A binder for this site on a peptidyl-prolyl cis-trans isomerase had to deal with two kinds of chemistry at once. The target's strands exposed nonpolar side chains, while the adjoining loops and the end of the chain carried charges of both signs. Covering nonpolar surface is generally favorable, but taking water away from a charge is costly unless a suitable partner replaces it.

Target sequence: MSNELQVVDIQPGNGKEVVKGALITTQYNGFLEDGTKFDSSYDRGRPFQCVIGTGRVIKGWDQGLMGMKVGGKRKLFVPAHLAYGDRQIGAHIKPNSNLIFEIELLEVLTRDD

Starting minibinder, 63 residues: QEPEEAVVYFMIDRLRRRLERARGDPAEQRRLVRKHRERFENESSWPERQKRLFRRELRELLQ

Modelled complex:
């Protein structure tokens, strides 16, 4: 089991690049290591938006999505210390859970564009 | 601050900056406001709490 964030580009994208403080719009699936899907923007029927690089999402996202370009798809292997650590989150994410995300980047906005 | 609130404040700050750049062009300013309002009301599936916050912050910006 890796203790480091692993970032695998499935598709590199060719649009606007994620930079610190940007608003990003994503579609994603989140899985436990055993394959259990614990979260999905697709299942909720709406994309997920966040301000990236500023501690508003887990560290694995803040670190792992930096530099990603619109149109890109990434797989992240996020060790627990870059996710929720010792915390239990809802019914599915037990303490010390490593997480796997499949993320598609749809949009990047900065405050000045 | 909650992640959802940060998104709203980001969008309001972005609109504010765009309105500043459109100073002296009331038609463009109205277009910008309409476009941002429509994004939250008609195109976005944001939870209602986020929409309420957006409406409040938009009112504050436009006064």
């Amino acid at each position: 089991m890796s203790n480091e964030l692993q970032v695998v580009d499935i598709q590199p994208g060719n649009g606007k690049e994620v930079v610190k403080g940007a608003l990003i719009t994503t579609q994603y699936n989140g899985f436990l290591e055993d394959g259990t899907k614990f979260d999905s923007s697709y299942d909720r029927g709406r994309p997920f938006q966040c301000v990236i690089g500023t501690g508003r999402v887990i560290k694995g996202w803040d670190q792992g999505l930096m530099g990603m370009k619109v149109g890109g798809k990434r797989k992240l292997f996020v060790p627990a210390h870059l996710a929720y650590g010792d915390r239990q989150i809802g019914a599915h994410i037990k303490p010390n859970s490593n997480l796997i995300f499949e993320i598609e980047l749809l949009e990047v906005l900065t405050r000045d564009d | 601050q909650e992640p959802e609130e940060a998104v709203v404040y980001f969008m309001i700050d972005r609109l504010r900056r765009r309105l500043e750049r459109a100073r002296g062009d009331p038609a463009e300013q109205r277009r910008l406001v309409r476009k941002h309002r429509e994004r939250f009301e008609n195109e976005s599936s944001w939870p209602e709490r986020q929409k309420r916050l957006f409406r409040r912050e938009l009112r504050e910006l436009l006064q």

All structures and outcomes described here were predicted by computation, and none was measured.

The binder's first helix supplied most of the starting interface. Its Val7, Phe10 and Met11 lay around target Leu23, and its Pro3 and Ala6 rested against target Arg56. Farther along, binder Asp13, Arg14, Arg17 and Arg21 faced the target's charged tail of Arg111, Asp112 and Asp113.

The first step put threonine in place of binder Phe10 and isoleucine in place of Arg17, and the variant ranked far lower than the start. The phenyl ring had lain against target Ala22, Leu23, Val51, Leu109, Thr110 and Arg111, and binder Arg17 had formed a salt bridge with target Asp112. The variant could not be placed reliably on the target, and either substitution could have been responsible.

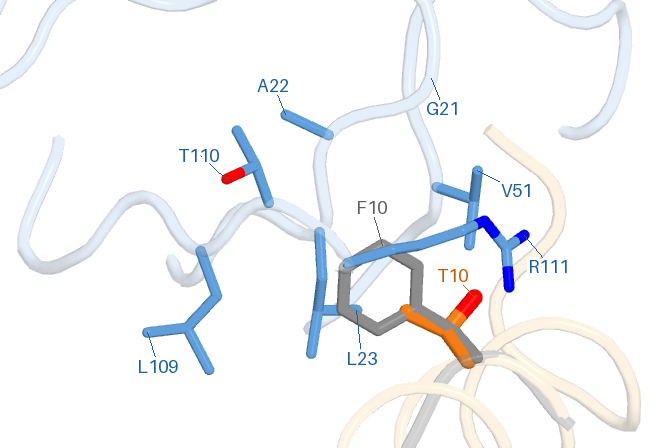
Threonine in place of Phe10 near target Leu23, Val51 and Leu109, with the old side chain gray, the new one orange and target residues blue. Only one of the repeated predictions is pictured each time, with dashes for its possible hydrogen bonds; the text follows the consensus of the predictions, so the two can differ.

Methionine in place of binder Gln1 left the ranking about the same. Both side chains only grazed target Arg56, so the more hydrophobic one apparently found little to cover. The starting design was retained.

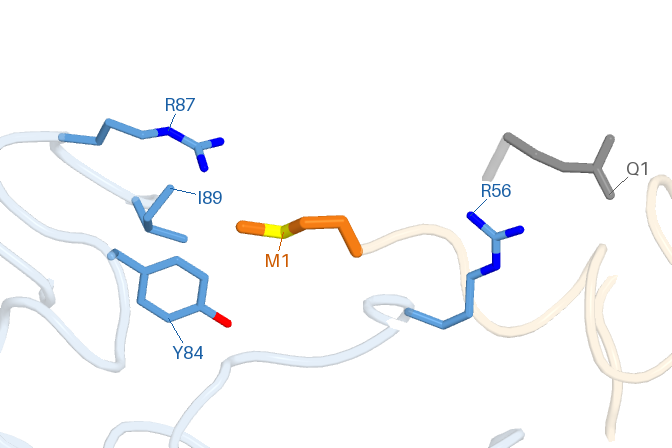
Methionine in place of Gln1, with target Arg56, Tyr84, Arg87 and Ile89.

With arginine in place of binder Glu20, the design ranked about level with the start and was not adopted. Neither residue made a lasting contact with the target, which probably explains why even a reversal of charge was tolerated.

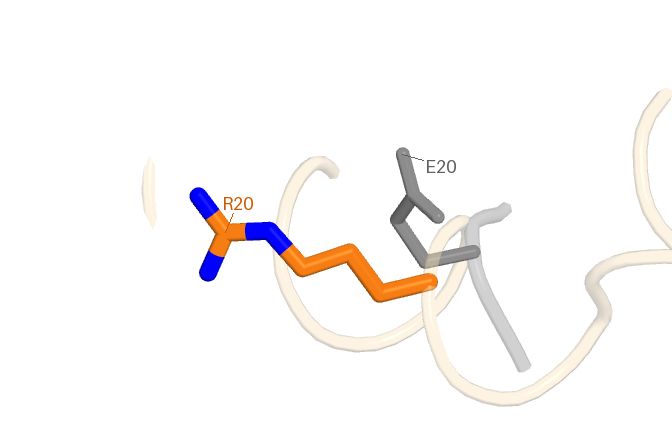
Arginine in place of Glu20, with no target residue near enough to be drawn.

Aspartate in place of both Ala6 and Phe10 of the binder ranked far lower. Ala6 had rested on target Arg56 and Phe10 on the nonpolar patch around target Leu23, but the variant gave no dependable complex. Burying a carboxylate on that patch would be expected to be costly, although this step did not separate the two substitutions.

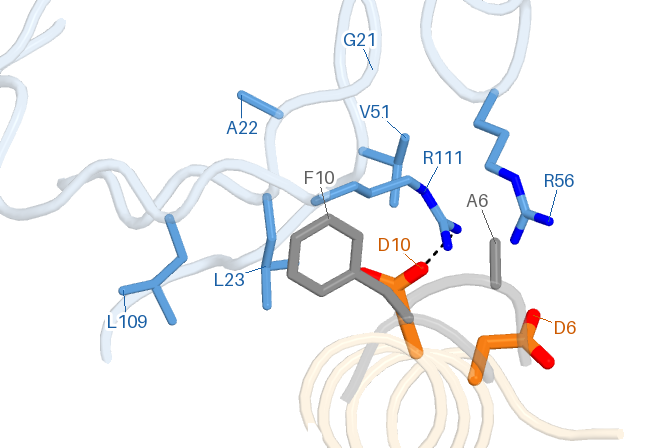
Aspartate in place of Phe10 and Ala6, with target Leu23, Val51, Arg56 and Leu109.

Tyrosine in place of binder Arg21 ranked lower than the start. The arginine had donated a hydrogen bond to the backbone of target Asp112, whereas tyrosine scarcely reached that residue. A flexible, positive side chain seemed better suited to the acidic end of the target than a neutral ring.

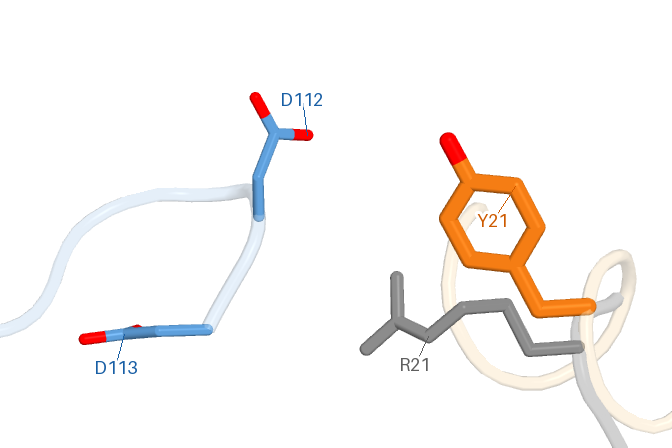
Tyrosine in place of Arg21, beside target Asp112 and Asp113.

The next step put valine in place of binder Phe10, and the design ranked far lower. No convincing bound arrangement remained, and this time the change at position 10 stood alone. Valine is nonpolar too, so hydrophobicity was evidently insufficient. Its short, branched side chain probably could not span the surface between target Val51 and Leu109, and it is also less favorable in a helix.

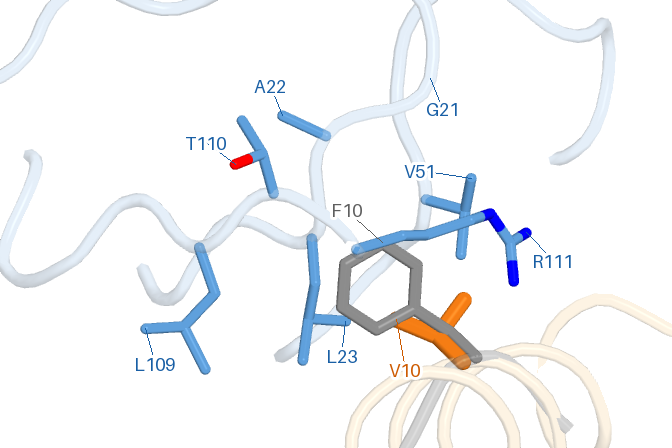
Valine in place of Phe10, with target Ala22, Leu23, Val51 and Leu109.

A binder with alanine in place of Phe10 and glutamate in place of Pro47 ranked far lower. Its position on the target became uncertain. The proline, in a loop, had only brushed target Arg46, so trimming the phenylalanine side chain to a methyl group was the likelier cause, in keeping with the valine result.

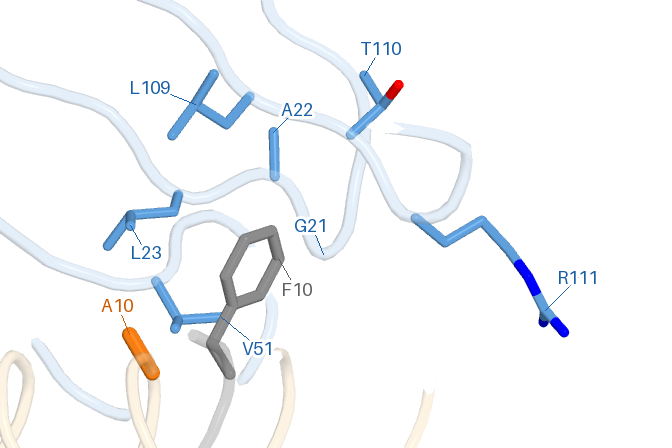
Alanine in place of Phe10, with target Leu23, Val51 and Leu109.

Valine in place of binder Arg14 lowered the ranking. The arginine had lain against target Leu109 and Arg111, donated hydrogen bonds to the backbone of target Thr110 and Asp113, and formed a salt bridge with Asp113. Valine kept only the contact with Arg111. A hydrogen bond appeared elsewhere, between binder Gln1 and target Arg56, but apparently did not make up for the lost reach and charge.

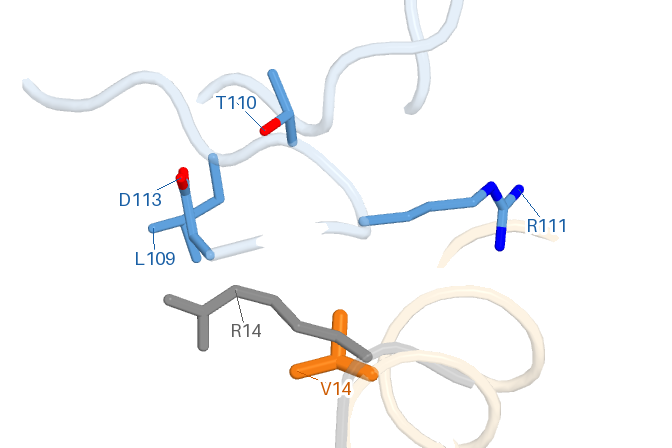
Valine in place of Arg14, with target Leu109, Thr110, Arg111 and Asp113.

Methionine in place of binder Phe10, together with tryptophan in place of Asp13, ranked far lower. Asp13 had formed a salt bridge with target Arg111, which tryptophan cannot reproduce, and methionine lacks the flat face of the phenyl ring. With no trustworthy model of the complex, the share of each substitution remained unknown. The start was still the best design so far.

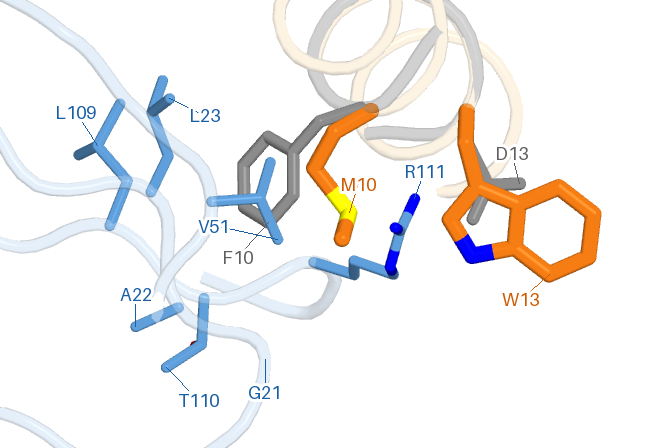
Methionine in place of Phe10 and tryptophan in place of Asp13, with target Leu23, Val51, Leu109 and Arg111.

With isoleucine in place of binder Pro3, the design ranked higher than the start. Proline, near the beginning of the first helix, had rested only on target Arg56. Isoleucine kept that contact and also reached target Phe48 and Cys50, although binder Trp46 no longer lay against target Gln49. The larger hydrocarbon side chain probably helped by covering more of the nonpolar strand surface. This variant became the best design so far.

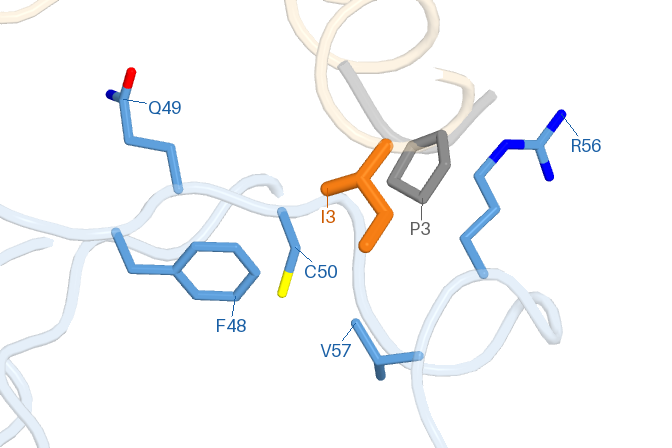
Isoleucine in place of Pro3, with target Phe48, Cys50 and Arg56.

Glutamine in place of binder Arg18 and threonine in place of binder Pro47, added to the Ile3 design, ranked higher again. Before and after, position 18 only grazed target Asp113, and position 47 only grazed target Arg46. Nearby, binder Ser45 shifted from target Arg46 to Gln49. These small changes did not clearly explain the gain, and neither substitution could be credited alone. Both were carried forward with Ile3 as the best design so far.

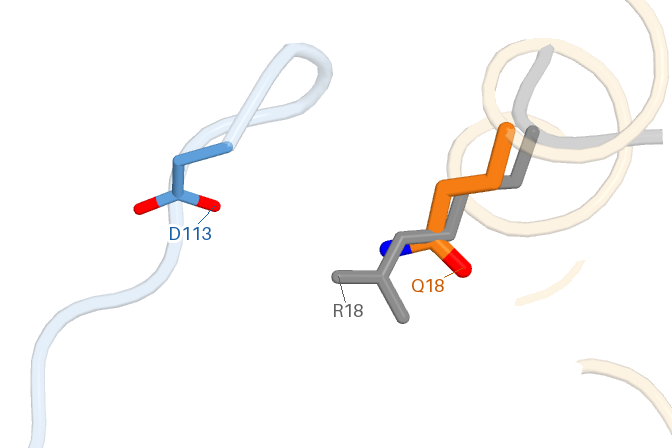
Glutamine in place of Arg18, beside target Asp113.

Glutamate in place of binder Arg14 ranked far lower than that design. The arginine had still been paired with target Asp113 and hydrogen-bonded to the backbone of target Thr110, whereas the variant had no reliable placement. Valine at this position had merely removed the positive charge. Glutamate reversed it, and repulsion from the target's terminal aspartates would plausibly account for the steeper fall.

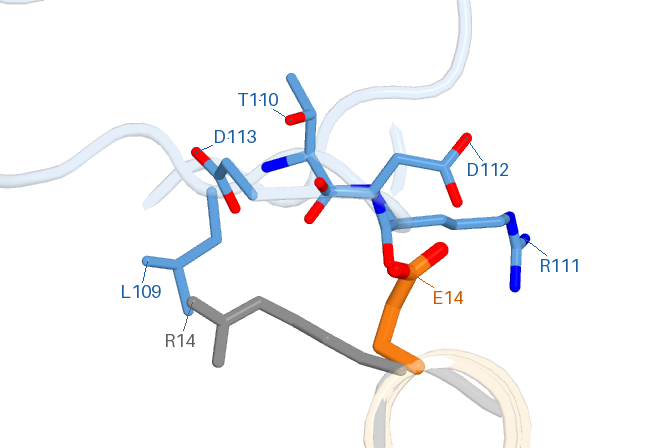
Glutamate in place of Arg14, with target Thr110, Arg111, Asp112 and Asp113.

The following step put glutamate in place of binder Ile3 and asparagine in place of Glu43, and the variant ranked lower. Position 3 kept its contact with target Arg56 but lost Phe48 and Cys50, while loop position 43 remained at the fringe of target Gln49. The lost nonpolar contacts were the more likely cause, though the substitutions were not tested apart. No salt bridge appeared between the new glutamate and the target arginine beside it.

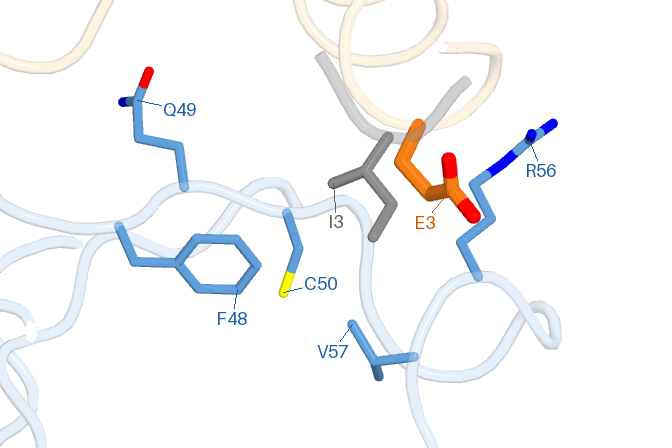
Glutamate in place of Ile3, with target Phe48, Cys50 and Arg56.

When glutamate in place of binder Arg14 was combined with lysine in place of Ser44, the design ranked far lower. The serine had made only glancing contact with target Arg46 and Pro47, and the new complex could not be modelled with confidence. Glutamate at position 14 had produced a large fall by itself, and the lysine in the loop offered no evident rescue.

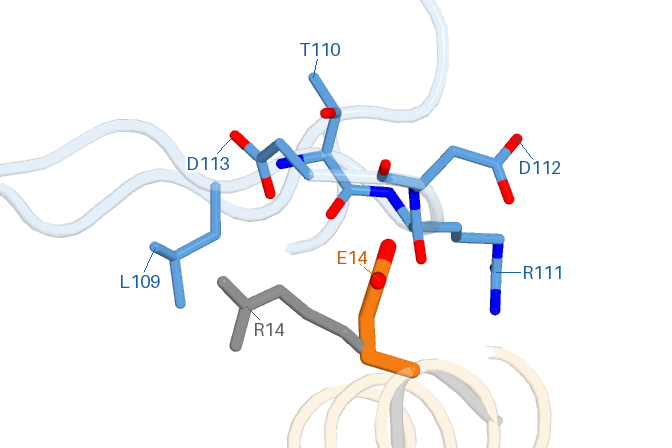
Glutamate in place of Arg14, near target Leu109, Arg111, Asp112 and Asp113.

Serine in place of binder Ala6 made little difference to the ranking. Serine rested on target Arg56 as alanine had, although binder Val7 lost its contact with target Cys50. The position appeared to accept a small polar side chain without profiting from the hydroxyl group, and alanine was kept.

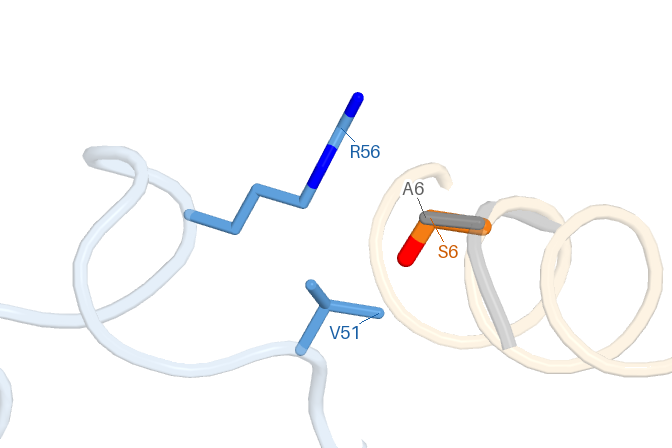
Serine in place of Ala6, with target Val51 and Arg56.

A binder carrying tyrosine in place of Ile3 and methionine in place of Phe10 ranked far lower than the best design so far. Tyrosine touched target Phe48 and Arg56 but missed Cys50. Methionine retained target Leu23, Thr110 and Arg111 while giving up Ala22, Val51 and Leu109. Elsewhere, binder Ala6 gained a contact with target Val51, and binder Arg21 lost the salt bridge that it had been making with target Asp112. The result suggested that a flexible chain covered the patch less fully than the ring, although the tyrosine may have contributed to the fall.

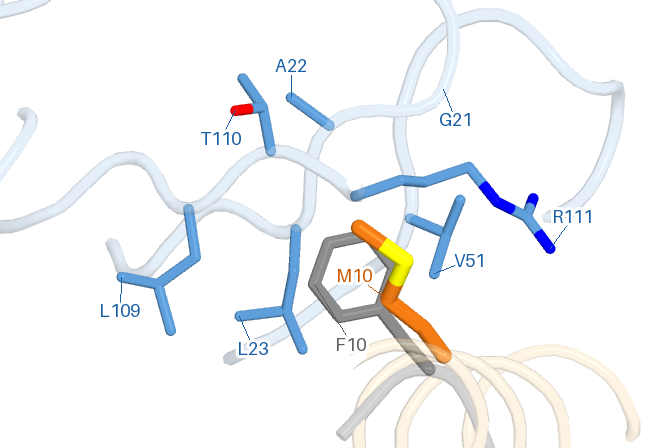
Methionine in place of Phe10, with target Ala22, Leu23, Val51 and Leu109.

Methionine in place of binder Arg17, with valine in place of Gln18, sent the ranking far lower. Methionine still lay against target Arg111 and removed a close approach of two positive charges, but the salt bridge to target Asp112 was gone. Valine lost the glutamine's slight contact with target Asp113. In addition, binder Arg21 lost its own salt bridge to Asp112, and binder Arg14 came away from target Leu109. Leaving Asp112 without either partner probably outweighed any relief of repulsion, though the effects of the two substitutions could not be separated.

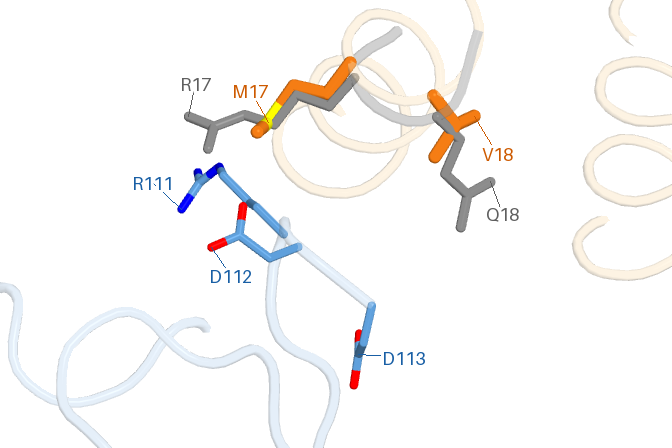
Methionine in place of Arg17 and valine in place of Gln18, with target Arg111, Asp112 and Asp113.

With glutamate in place of binder Phe10 and phenylalanine in place of Glu43, the variant ranked far lower. It yielded no dependable complex, even though its amino acid composition was unchanged. The exchange put a charge where the ring had covered nonpolar surface, and moved the ring to a loop position that had hardly met target Gln49. The earlier variants pointed to position 10 as the probable cause.

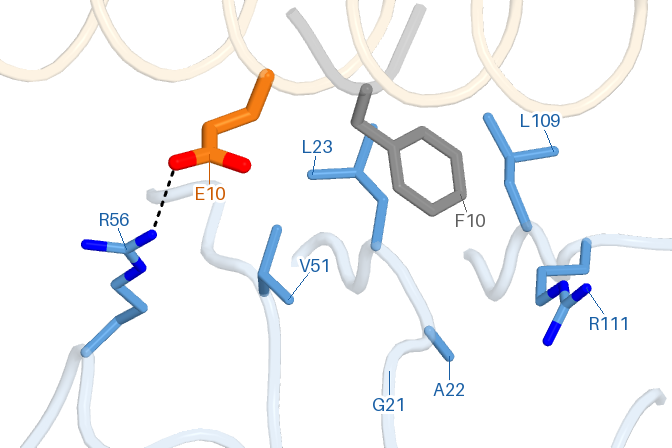
Glutamate in place of Phe10, with target Leu23, Val51, Leu109 and Arg111.

Glycine in place of binder Glu2 left the ranking essentially unchanged. Both residues made only marginal contact with target Arg56, so the side chain seemed to add little to the interface. The substitution was not adopted.

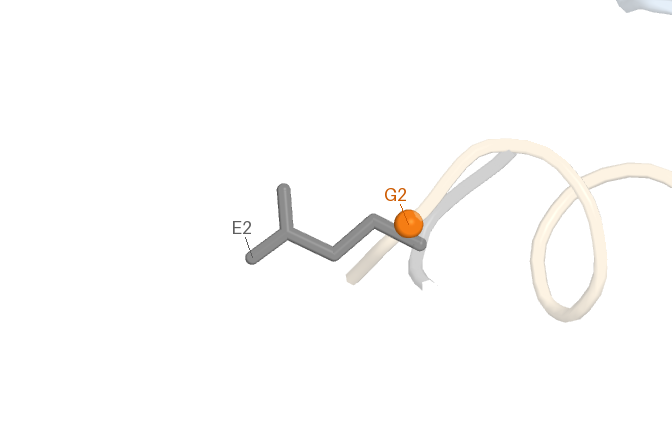
Glycine in place of Glu2, with no target residue near enough to be drawn.

The best design overall therefore carried isoleucine in place of Pro3, glutamine in place of Arg18 and threonine in place of Pro47. It ranked far higher than the start, and its interface was predicted with confidence.

Final minibinder: QEIEEAVVYFMIDRLRRQLERARGDPAEQRRLVRKHRERFENESSWTERQKRLFRRELRELLQ

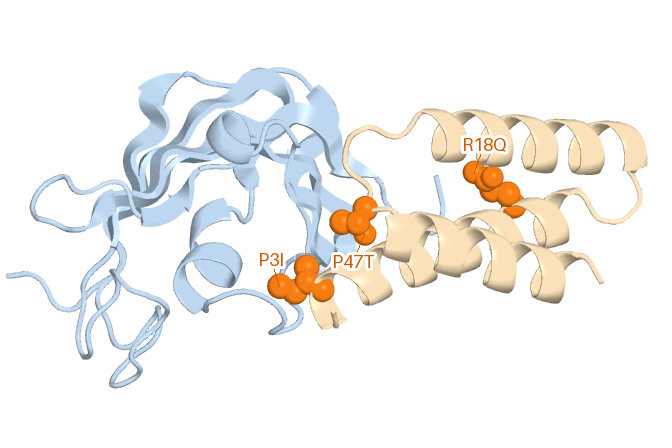
The final complex, with the target pale blue, the binder pale orange and the side chains of binder Ile3, Gln18 and Thr47 as orange spheres.

Taken together, the predictions favored a helix that was nonpolar where it crossed the target's strands and charged where it met the tail. At binder position 10 they favored phenylalanine, whose broad ring covered target Ala22, Leu23, Val51 and Leu109. Every variant with a smaller, more flexible or charged residue there ranked far lower, although only valine was tested alone. Binder Val7 and Met11 extended this nonpolar face but were never varied. At position 3 the preference was for isoleucine, a branched hydrocarbon able to reach both Phe48 and Cys50 of the target.

Along the tail, the predictions favored long, positive side chains, with binder Arg14 paired to target Asp113 and binder Arg17 and Arg21 paired to target Asp112. The final model also held salt bridges from binder Asp13 to target Arg111 and from binder Arg39 to target Glu107, whose separate contributions were not tested. Binder Gln18 and Thr47 were favored as a pair, position 6 accepted either alanine or serine, and positions 1, 2 and 20 were indifferent to the changes tried. The changes to avoid, by these predictions, were removing the ring at position 10, placing a carboxylate against the nonpolar strands, and neutralizing or reversing the arginines that paired with the target's terminal aspartates.